# Swaps in a minibinder against a transcriptional antiterminator

The target is a transcriptional antiterminator from Gammaproteobacteria.

Target sequence: MMPVQPLSCDLHDYIEIACLYSYALKLTLTDSTVINAVAIDTKTSNKQEFIVVKDVKVESGKPEWTDNEHSLVEIPLKSLDKIEALSLNAKFGVIKF

Starting binder: SPEEPKRLRARYRSRLRGVRNDAKALERAFAEILAEDPNLPPDVREFLSDIFEYLVRKARRQQ

This is the structural model for those sequences.
Amino acid sequence: MMPVQPLSCDLHDYIEIACLYSYALKLTLTDSTVINAVAIDTKTSNKQEFIVVKDVKVESGKPEWTDNEHSLVEIPLKSLDKIEALSLNAKFGVIKF
Amino acid sequence: SPEEPKRLRARYRSRLRGVRNDAKALERAFAEILAEDPNLPPDVREFLSDIFEYLVRKARRQQ
């Protein structure tokens, strides 16, 4: 069984498309946290990439940033296991990391 | 080959990202790509257009 490959350039591009069109996303994190949020932007800080989202709603897990549903939340891409596009006619369905 | 669209996307995306902080340079680079390769497959062209629009929007916000 082949090991999972590192994040490709294609995955980053789809995240940017999600931000361009403000997709509603379901994000599953590597700690099993599941949230719903709207894609806003990408950000790079200290050679680490983040997705910036708004309107975060927790479906399950123990989120450390739950009190700011109107605030922007930065999620490191390294912490993502899966992103699902919830918006109708999205240009991708599911991205696994 | 199923990898051809990925290679085309990667090649031209690299050029756009190389000037991602300058909206005018992005506009020139995208126009040059379309002129140099007028037979881009439609799905590749649409993908590059989306990345271009995102990068221009981001560059203009930072300028």
């Amino acid at each position: 069984m082949m090991p999972v490959q590192p994040l490709s350039c294609d995955l980053h591009d789809y995240i940017e498309i999600a931000c361009l069109y403000s997709y509603a996303l379901k994000l599953t994190l590597t700690d099993s946290t599941v949230i719903n949020a709207v894609a806003i932007d990408t950000k790079t800080s200290n050679k680490q990439e983040f997705i910036v989202v708004k309107d975060v709603k927790v479906e399950s897990g123990k989120p450390e940033w739950t009190d700011n549903e109107h605030s922007l939340v930065e999620i490191p891409l390294k912490s993502l296991d899966k992103i699902e596009a919830l918006s109708l006619n999205a240009k991708f369905g599911v991205i696994k990391f | 080959s199923p990898e051809e669209p990925k290679r085309l996307r990667a090649r031209y995306r690299s050029r756009l990202r190389g000037v991602r902080n300058d909206a005018k340079a992005l506009e020139r680079a995208f126009a040059e790509i379309l002129a140099e390769d007028p037979n881009l497959p439609p799905d590749v062209r649409e993908f590059l257009s989306d990345i271009f629009e995102y990068l221009v929007r981001k560059a203009r916000r930072q300028q």

All structures and outcomes here are computed; none is measured by experiment.

## K6Q + R13N + R17N

These swaps remove positive charge from binder helix 1. K6 grazes target D10, R13 lies against target C9 and pairs with D13, and R17 bridges to target D13 and E16. Predicted binding comes out as a loss relative to the starting design, which remains the incumbent.

The binder shifts: N13 hydrogen-bonds to target S22 and the C19 and L20 backbone, while N17 meets L20. The lost charges may have aligned it on the acidic patch, though no single swap can be blamed.

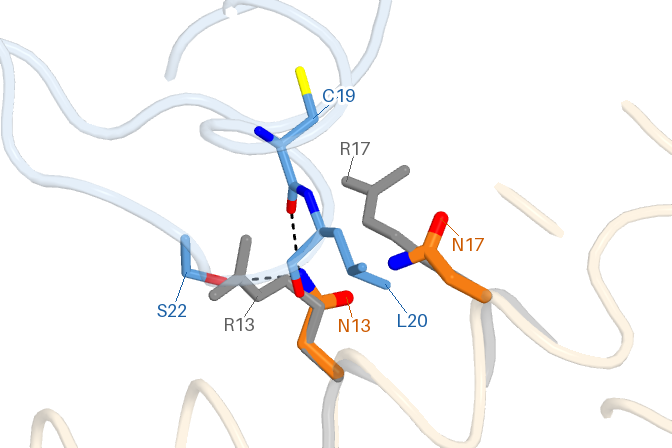
R13N and R17N near target C19, L20 and S22, with the old binder overlaid on the new pose (old side chains gray, new orange, target blue). Each close-up shows one of several predicted models, with close polar atoms joined by dashes; the text follows the consensus of the predictions, so the two can differ.

## D50V

On binder helix 3, D50 rests against target I17, L20 and Y21, hydrogen-bonds to Y21 and forms a salt bridge with K91. Owing to D50V, the modelled complex weakens sharply.

No reliable pose emerges, probably because valine can supply neither polar interaction.

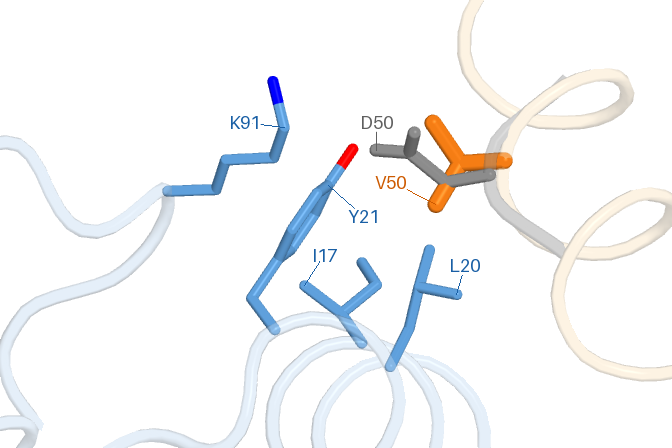
D50V with target I17, L20, Y21 and K91.

## S14N

S14, on binder helix 1, has no steady contact with the target. With asparagine tried here, predicted binding rises, and this variant becomes the incumbent.

N14 makes no steady contact either. Binder R13 gains a salt bridge to target D10, while binder D50 loses its packing against target I17. The benefit may be indirect.

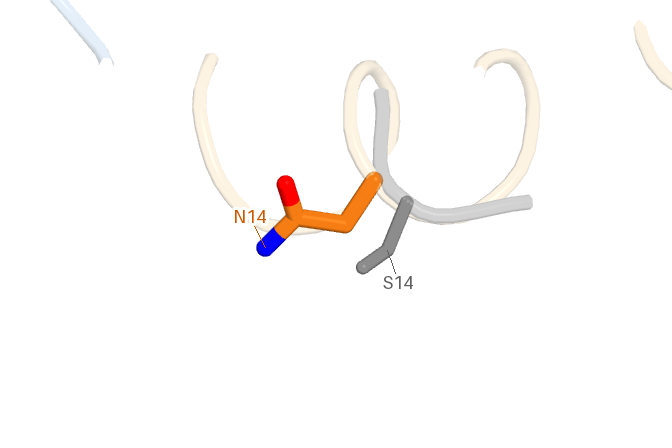
S14N, with no target residue close enough to draw.

## K58R

Binder K58, on helix 3, pairs with target D41 and hydrogen-bonds to the T42 backbone. With K58R, the binder is expected to rank alongside the incumbent, so lysine stays.

Arginine keeps both interactions and adds a hydrogen bond to T42, but binder R57 loses one to the target L20 backbone. The changes may cancel.

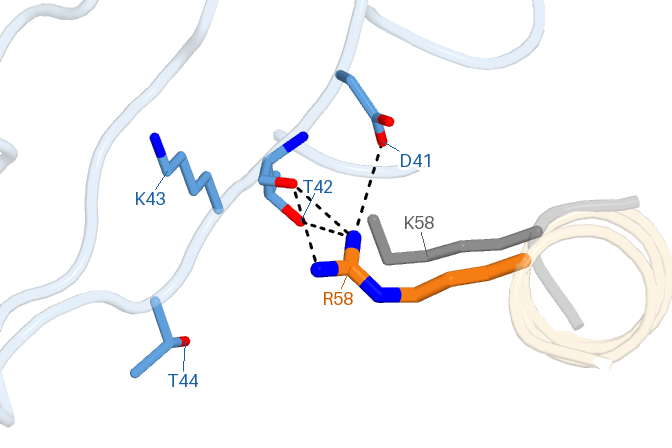
K58R with target D41, T42, K43 and T44.

## E32Q

E32Q neutralizes a residue on binder helix 2 that has no stable target contact. Predicted binding moves in neither direction, and E32 stays.

Glutamine finds no partner either, suggesting that this charge is too remote to matter.

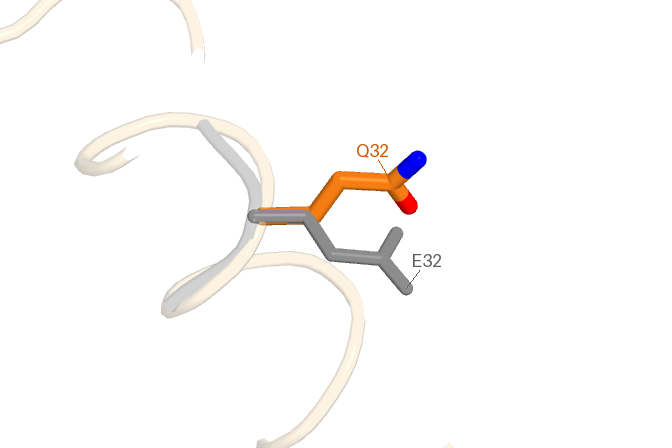
E32Q, with no target residue within drawing range.

## I51G

I51, on binder helix 3, sits against target D13. The I51G variant shows greatly reduced predicted binding.

The binder cannot be placed with confidence. Glycine removes the side chain and tends to loosen helices, and either effect could be responsible.

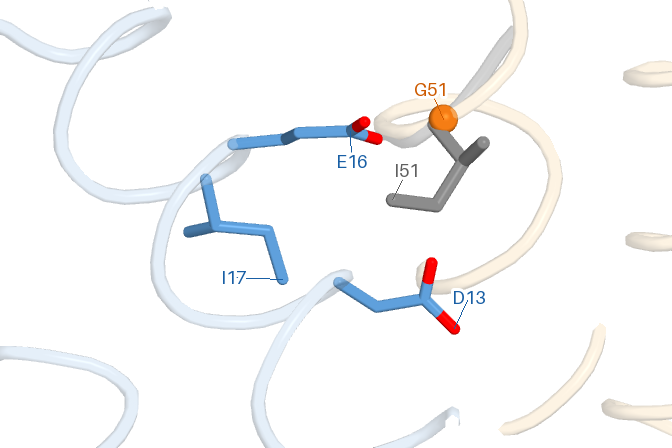
I51G with target D13, E16 and I17.

## E46D + L55T + R57Y

Along binder helix 3, E46 pairs with target K91, L55 brushes target E16, and R57 lies on target L20, hydrogen-bonding to the C19 and L20 backbone. The computed result for binding is a large loss against the incumbent.

There is no dependable pose to inspect. A shorter acid, a poorer helix former and a bulky ring could each contribute.

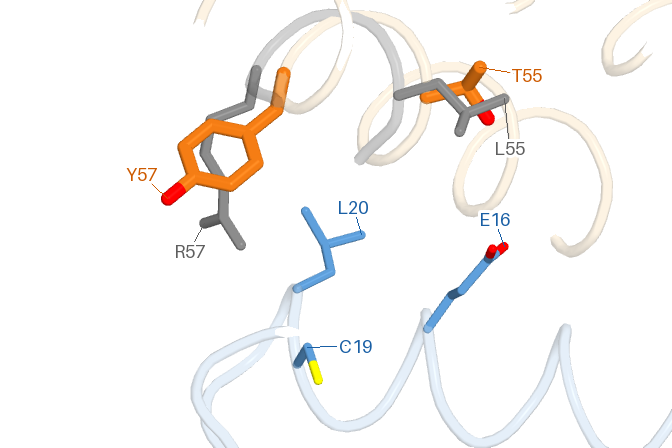
R57Y and L55T with target E16, C19 and L20.

## D50L

Leucine replaces binder D50, which touches target L20 and bonds to Y21 and K91. The predicted complex becomes much weaker as a result.

As with valine, no clear pose appears. Two hydrophobic replacements faring alike suggest that the carboxylate's interactions are what count.

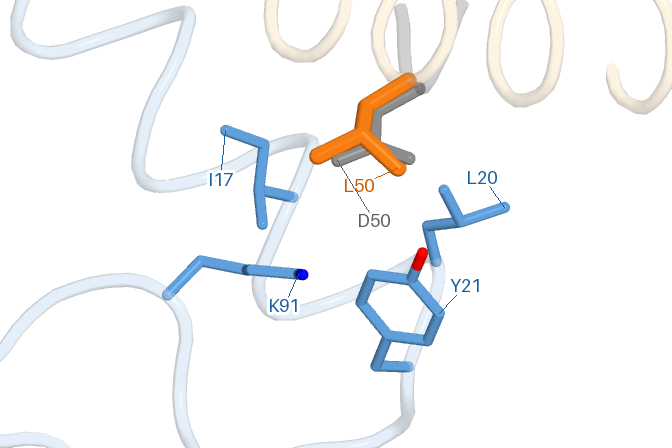
D50L with target I17, L20, Y21 and K91.

## R57M

Binder R57 offers packing against target L20 and hydrogen bonds to the C19 and L20 backbone. When methionine is tried, modelled binding holds steady, and the incumbent stands.

M57 keeps only the packing, so those hydrogen bonds appear dispensable.

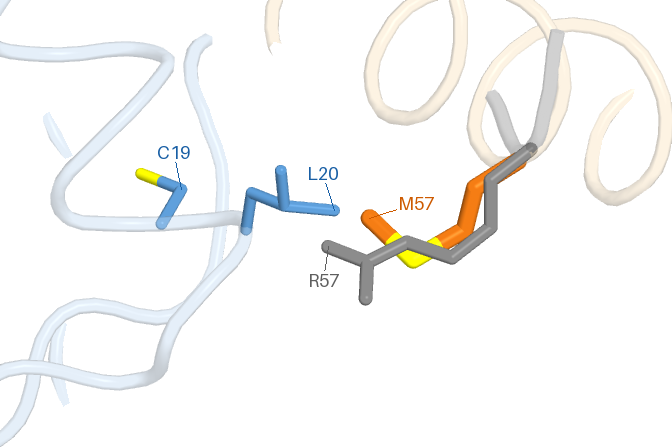
R57M with target C19 and L20.

## F47A

The ring of F47, on binder helix 3, covers target D13 and I17. With F47A, the binder is predicted to rank far below the incumbent.

Its placement becomes uncertain. Alanine's methyl group is presumably too small to fill the space against the target helix.

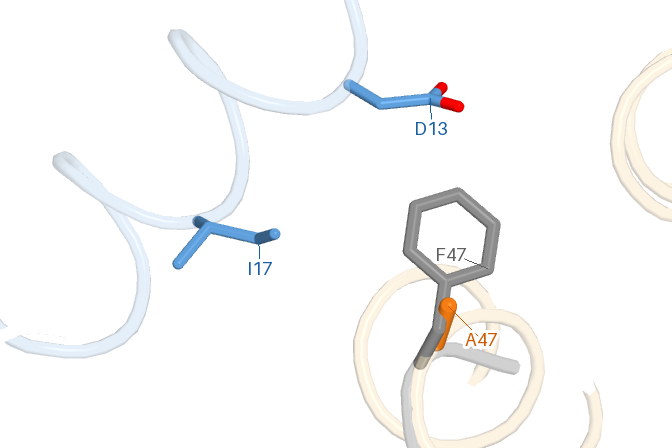
F47A with target D13 and I17.

## R13K + E46K + Y54L

Binder R13 touches target C9 and pairs with D10 and D13, while binder E46 pairs with target K91. Binder Y54 lies across target E16, C19 and L20 and hydrogen-bonds to D41 and T42. For these swaps together, the direction of predicted binding is steeply downward.

No trustworthy pose remains. Charge reversal opposite K91, loss of the tyrosine and lysine's more limited bonding are all plausible causes.

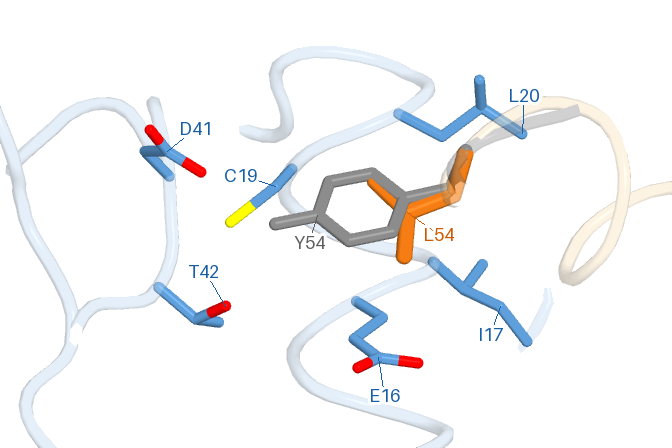
Y54L overlaid on the earlier design's pose, with target E16, C19, L20, D41 and T42.

## R17Y

R17, on binder helix 1, forms salt bridges with target D13 and E16. The R17Y variant shows much poorer computed binding.

The complex has no well-defined arrangement. This incumbent seems to depend on those charge pairs, which a neutral ring cannot make.

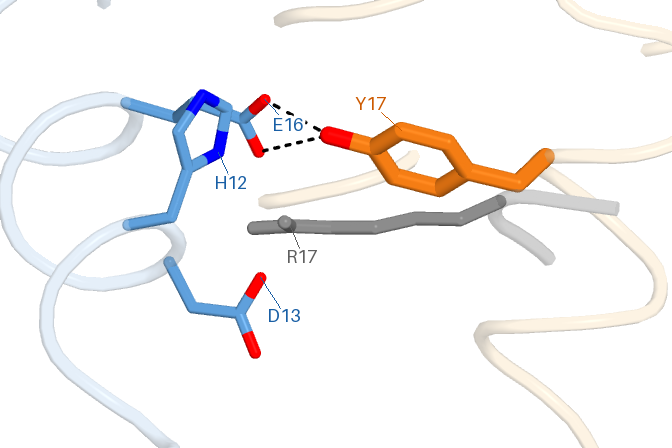
R17Y with target H12, D13 and E16.

## Y54N

Binder Y54, on helix 3, links the target helix at E16, C19 and L20 to the strand at D41 and T42. For Y54N, the binding prediction is a heavy loss relative to the incumbent.

No convincing pose is found. Asparagine can hydrogen-bond, but probably lacks the reach and surface to span both elements.

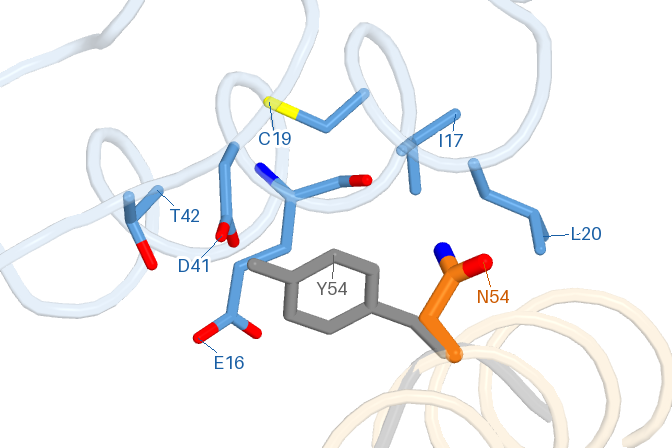
Y54N overlaid on the earlier design's pose, with target E16, C19, L20, D41 and T42.

## E53L

E53, on binder helix 3, leans on target L20 without forming a salt bridge to the target. Owing to E53L, the modelled complex strengthens, and the swap joins S14N in the incumbent.

L53 touches the same residue. A hydrophobic side chain likely suits L20 better than a carboxylate, which is costly to shield from water.

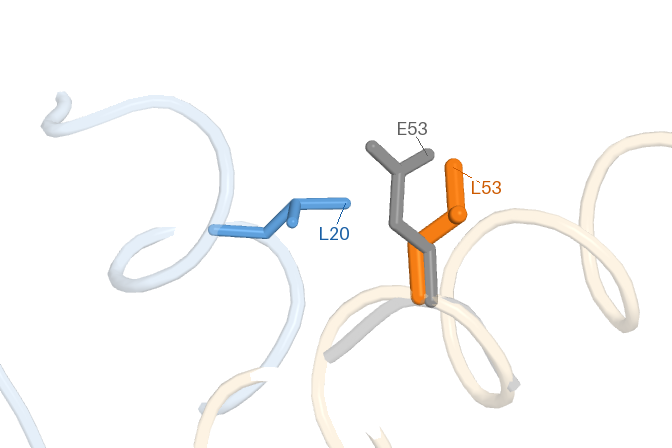
E53L with target L20.

## K6A

In this incumbent, binder K6 forms a salt bridge with target D10. Trying alanine leaves predicted binding level, and the swap is not kept.

A6 has no lasting contact. The bridge may be redundant, since binder R13 can also pair with D10.

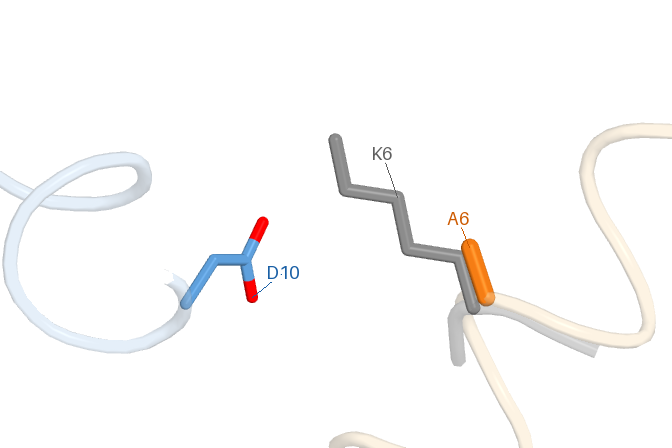
K6A with target D10.

## L55H

Binder L55 currently makes no steady target contact. With L55H, the binder is expected to rank above the incumbent, and replaces it.

H55 packs against target E16 and hydrogen-bonds to it, plausibly giving that acid a polar partner where leucine offered none. Binder R57 meanwhile trades its bonds to the target backbone for packing on L20.

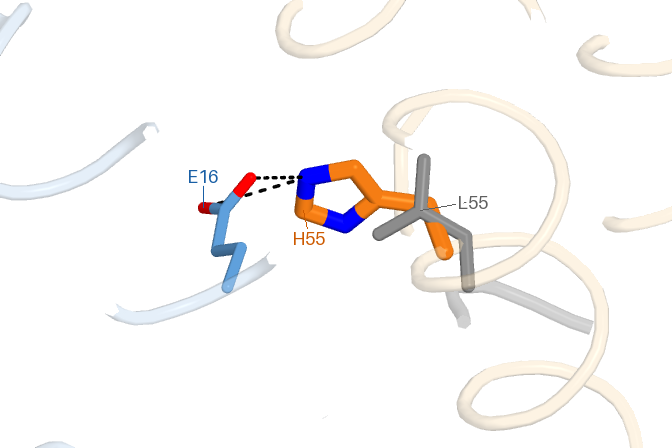
L55H with target E16.

## K6A + F47H + R57L

Binder K6 pairs with target D10, F47 covers target D13 and I17, and R57 rests on target L20. Predicted binding moves upward, and all three swaps are carried forward.

H47 hydrogen-bonds to target D13 and packs against D13 and Y14, while A6 and L57 only skim target L7 and L20, respectively. Elsewhere, binder R9 gains a salt bridge to target D10, and binder D50 and K58 gain packing. Histidine, a ring that can also bond to an acid, is a tempting explanation, but no variant isolates it.

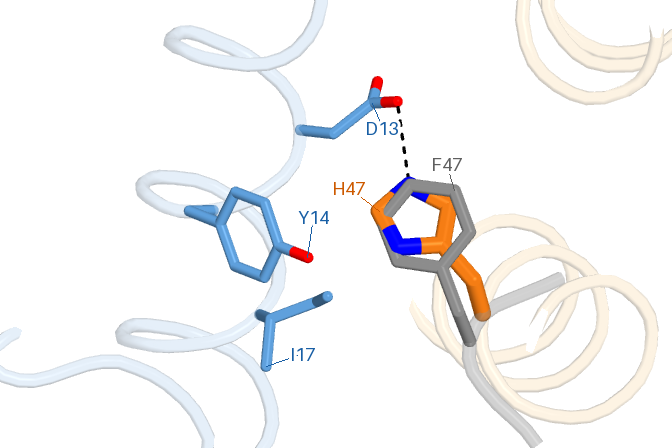
F47H with target D13, Y14 and I17.

## R17Y alongside H47 and H55

Binder R17 still bridges to target D13 and E16. On this background, the R17Y variant shows essentially unchanged predicted binding, and arginine stays.

Y17 makes no steady contact, and binder H55 loses its packing on E16. The swap was very costly earlier; perhaps the two histidines, which engage the same acids, now make R17 less necessary.

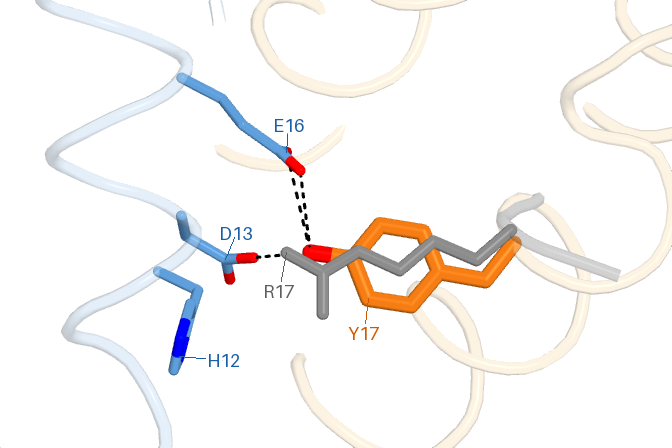
R17Y with target H12, D13 and E16.

## S14N + E53L + L55H + K6A + F47H + R57L

The best design overall carries these six swaps. It is predicted to bind far better than the start, with a confidently modelled interface.

Final binder: SPEEPARLRARYRNRLRGVRNDAKALERAFAEILAEDPNLPPDVREHLSDIFLYHVLKARRQQ

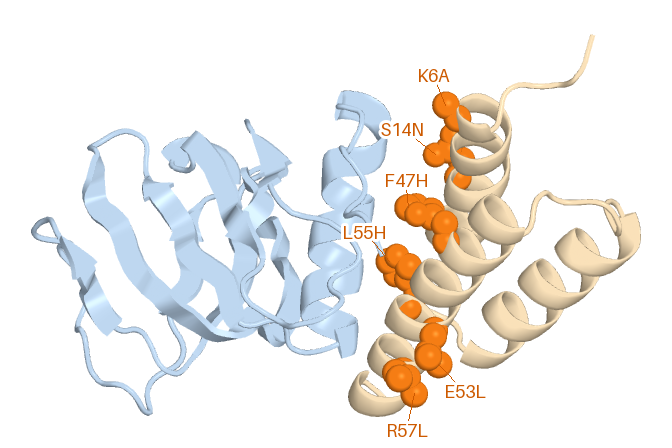
The final complex, with the target pale blue, the binder pale orange and changed side chains as orange spheres.

## What this target wants from a binder

The predictions favor an interface carried by binder helix 3: a ring at 47, aspartate at 50 for target Y21 and K91, a packing side chain such as isoleucine at 51, and tyrosine at 54 reaching from the target helix to its strand. Leucine at binder position 53 suits target L20.

The target's acidic D10, D13 and E16 favor positive charges and hydrogen-bond donors, supplied by binder R9, R13, R17, H47 and H55. At the flanks, binder K58 and R61 pair with target D41, and binder E46 with target K91.

The predictions argue against hydrophobic replacements for binder D50, drastic shrinking at 47, 51 or 54, and stripping several positive charges from helix 1 together. Binder positions 6, 32 and 57 tolerate some change, whereas R17 looks safe to replace only once its target acids have other partners.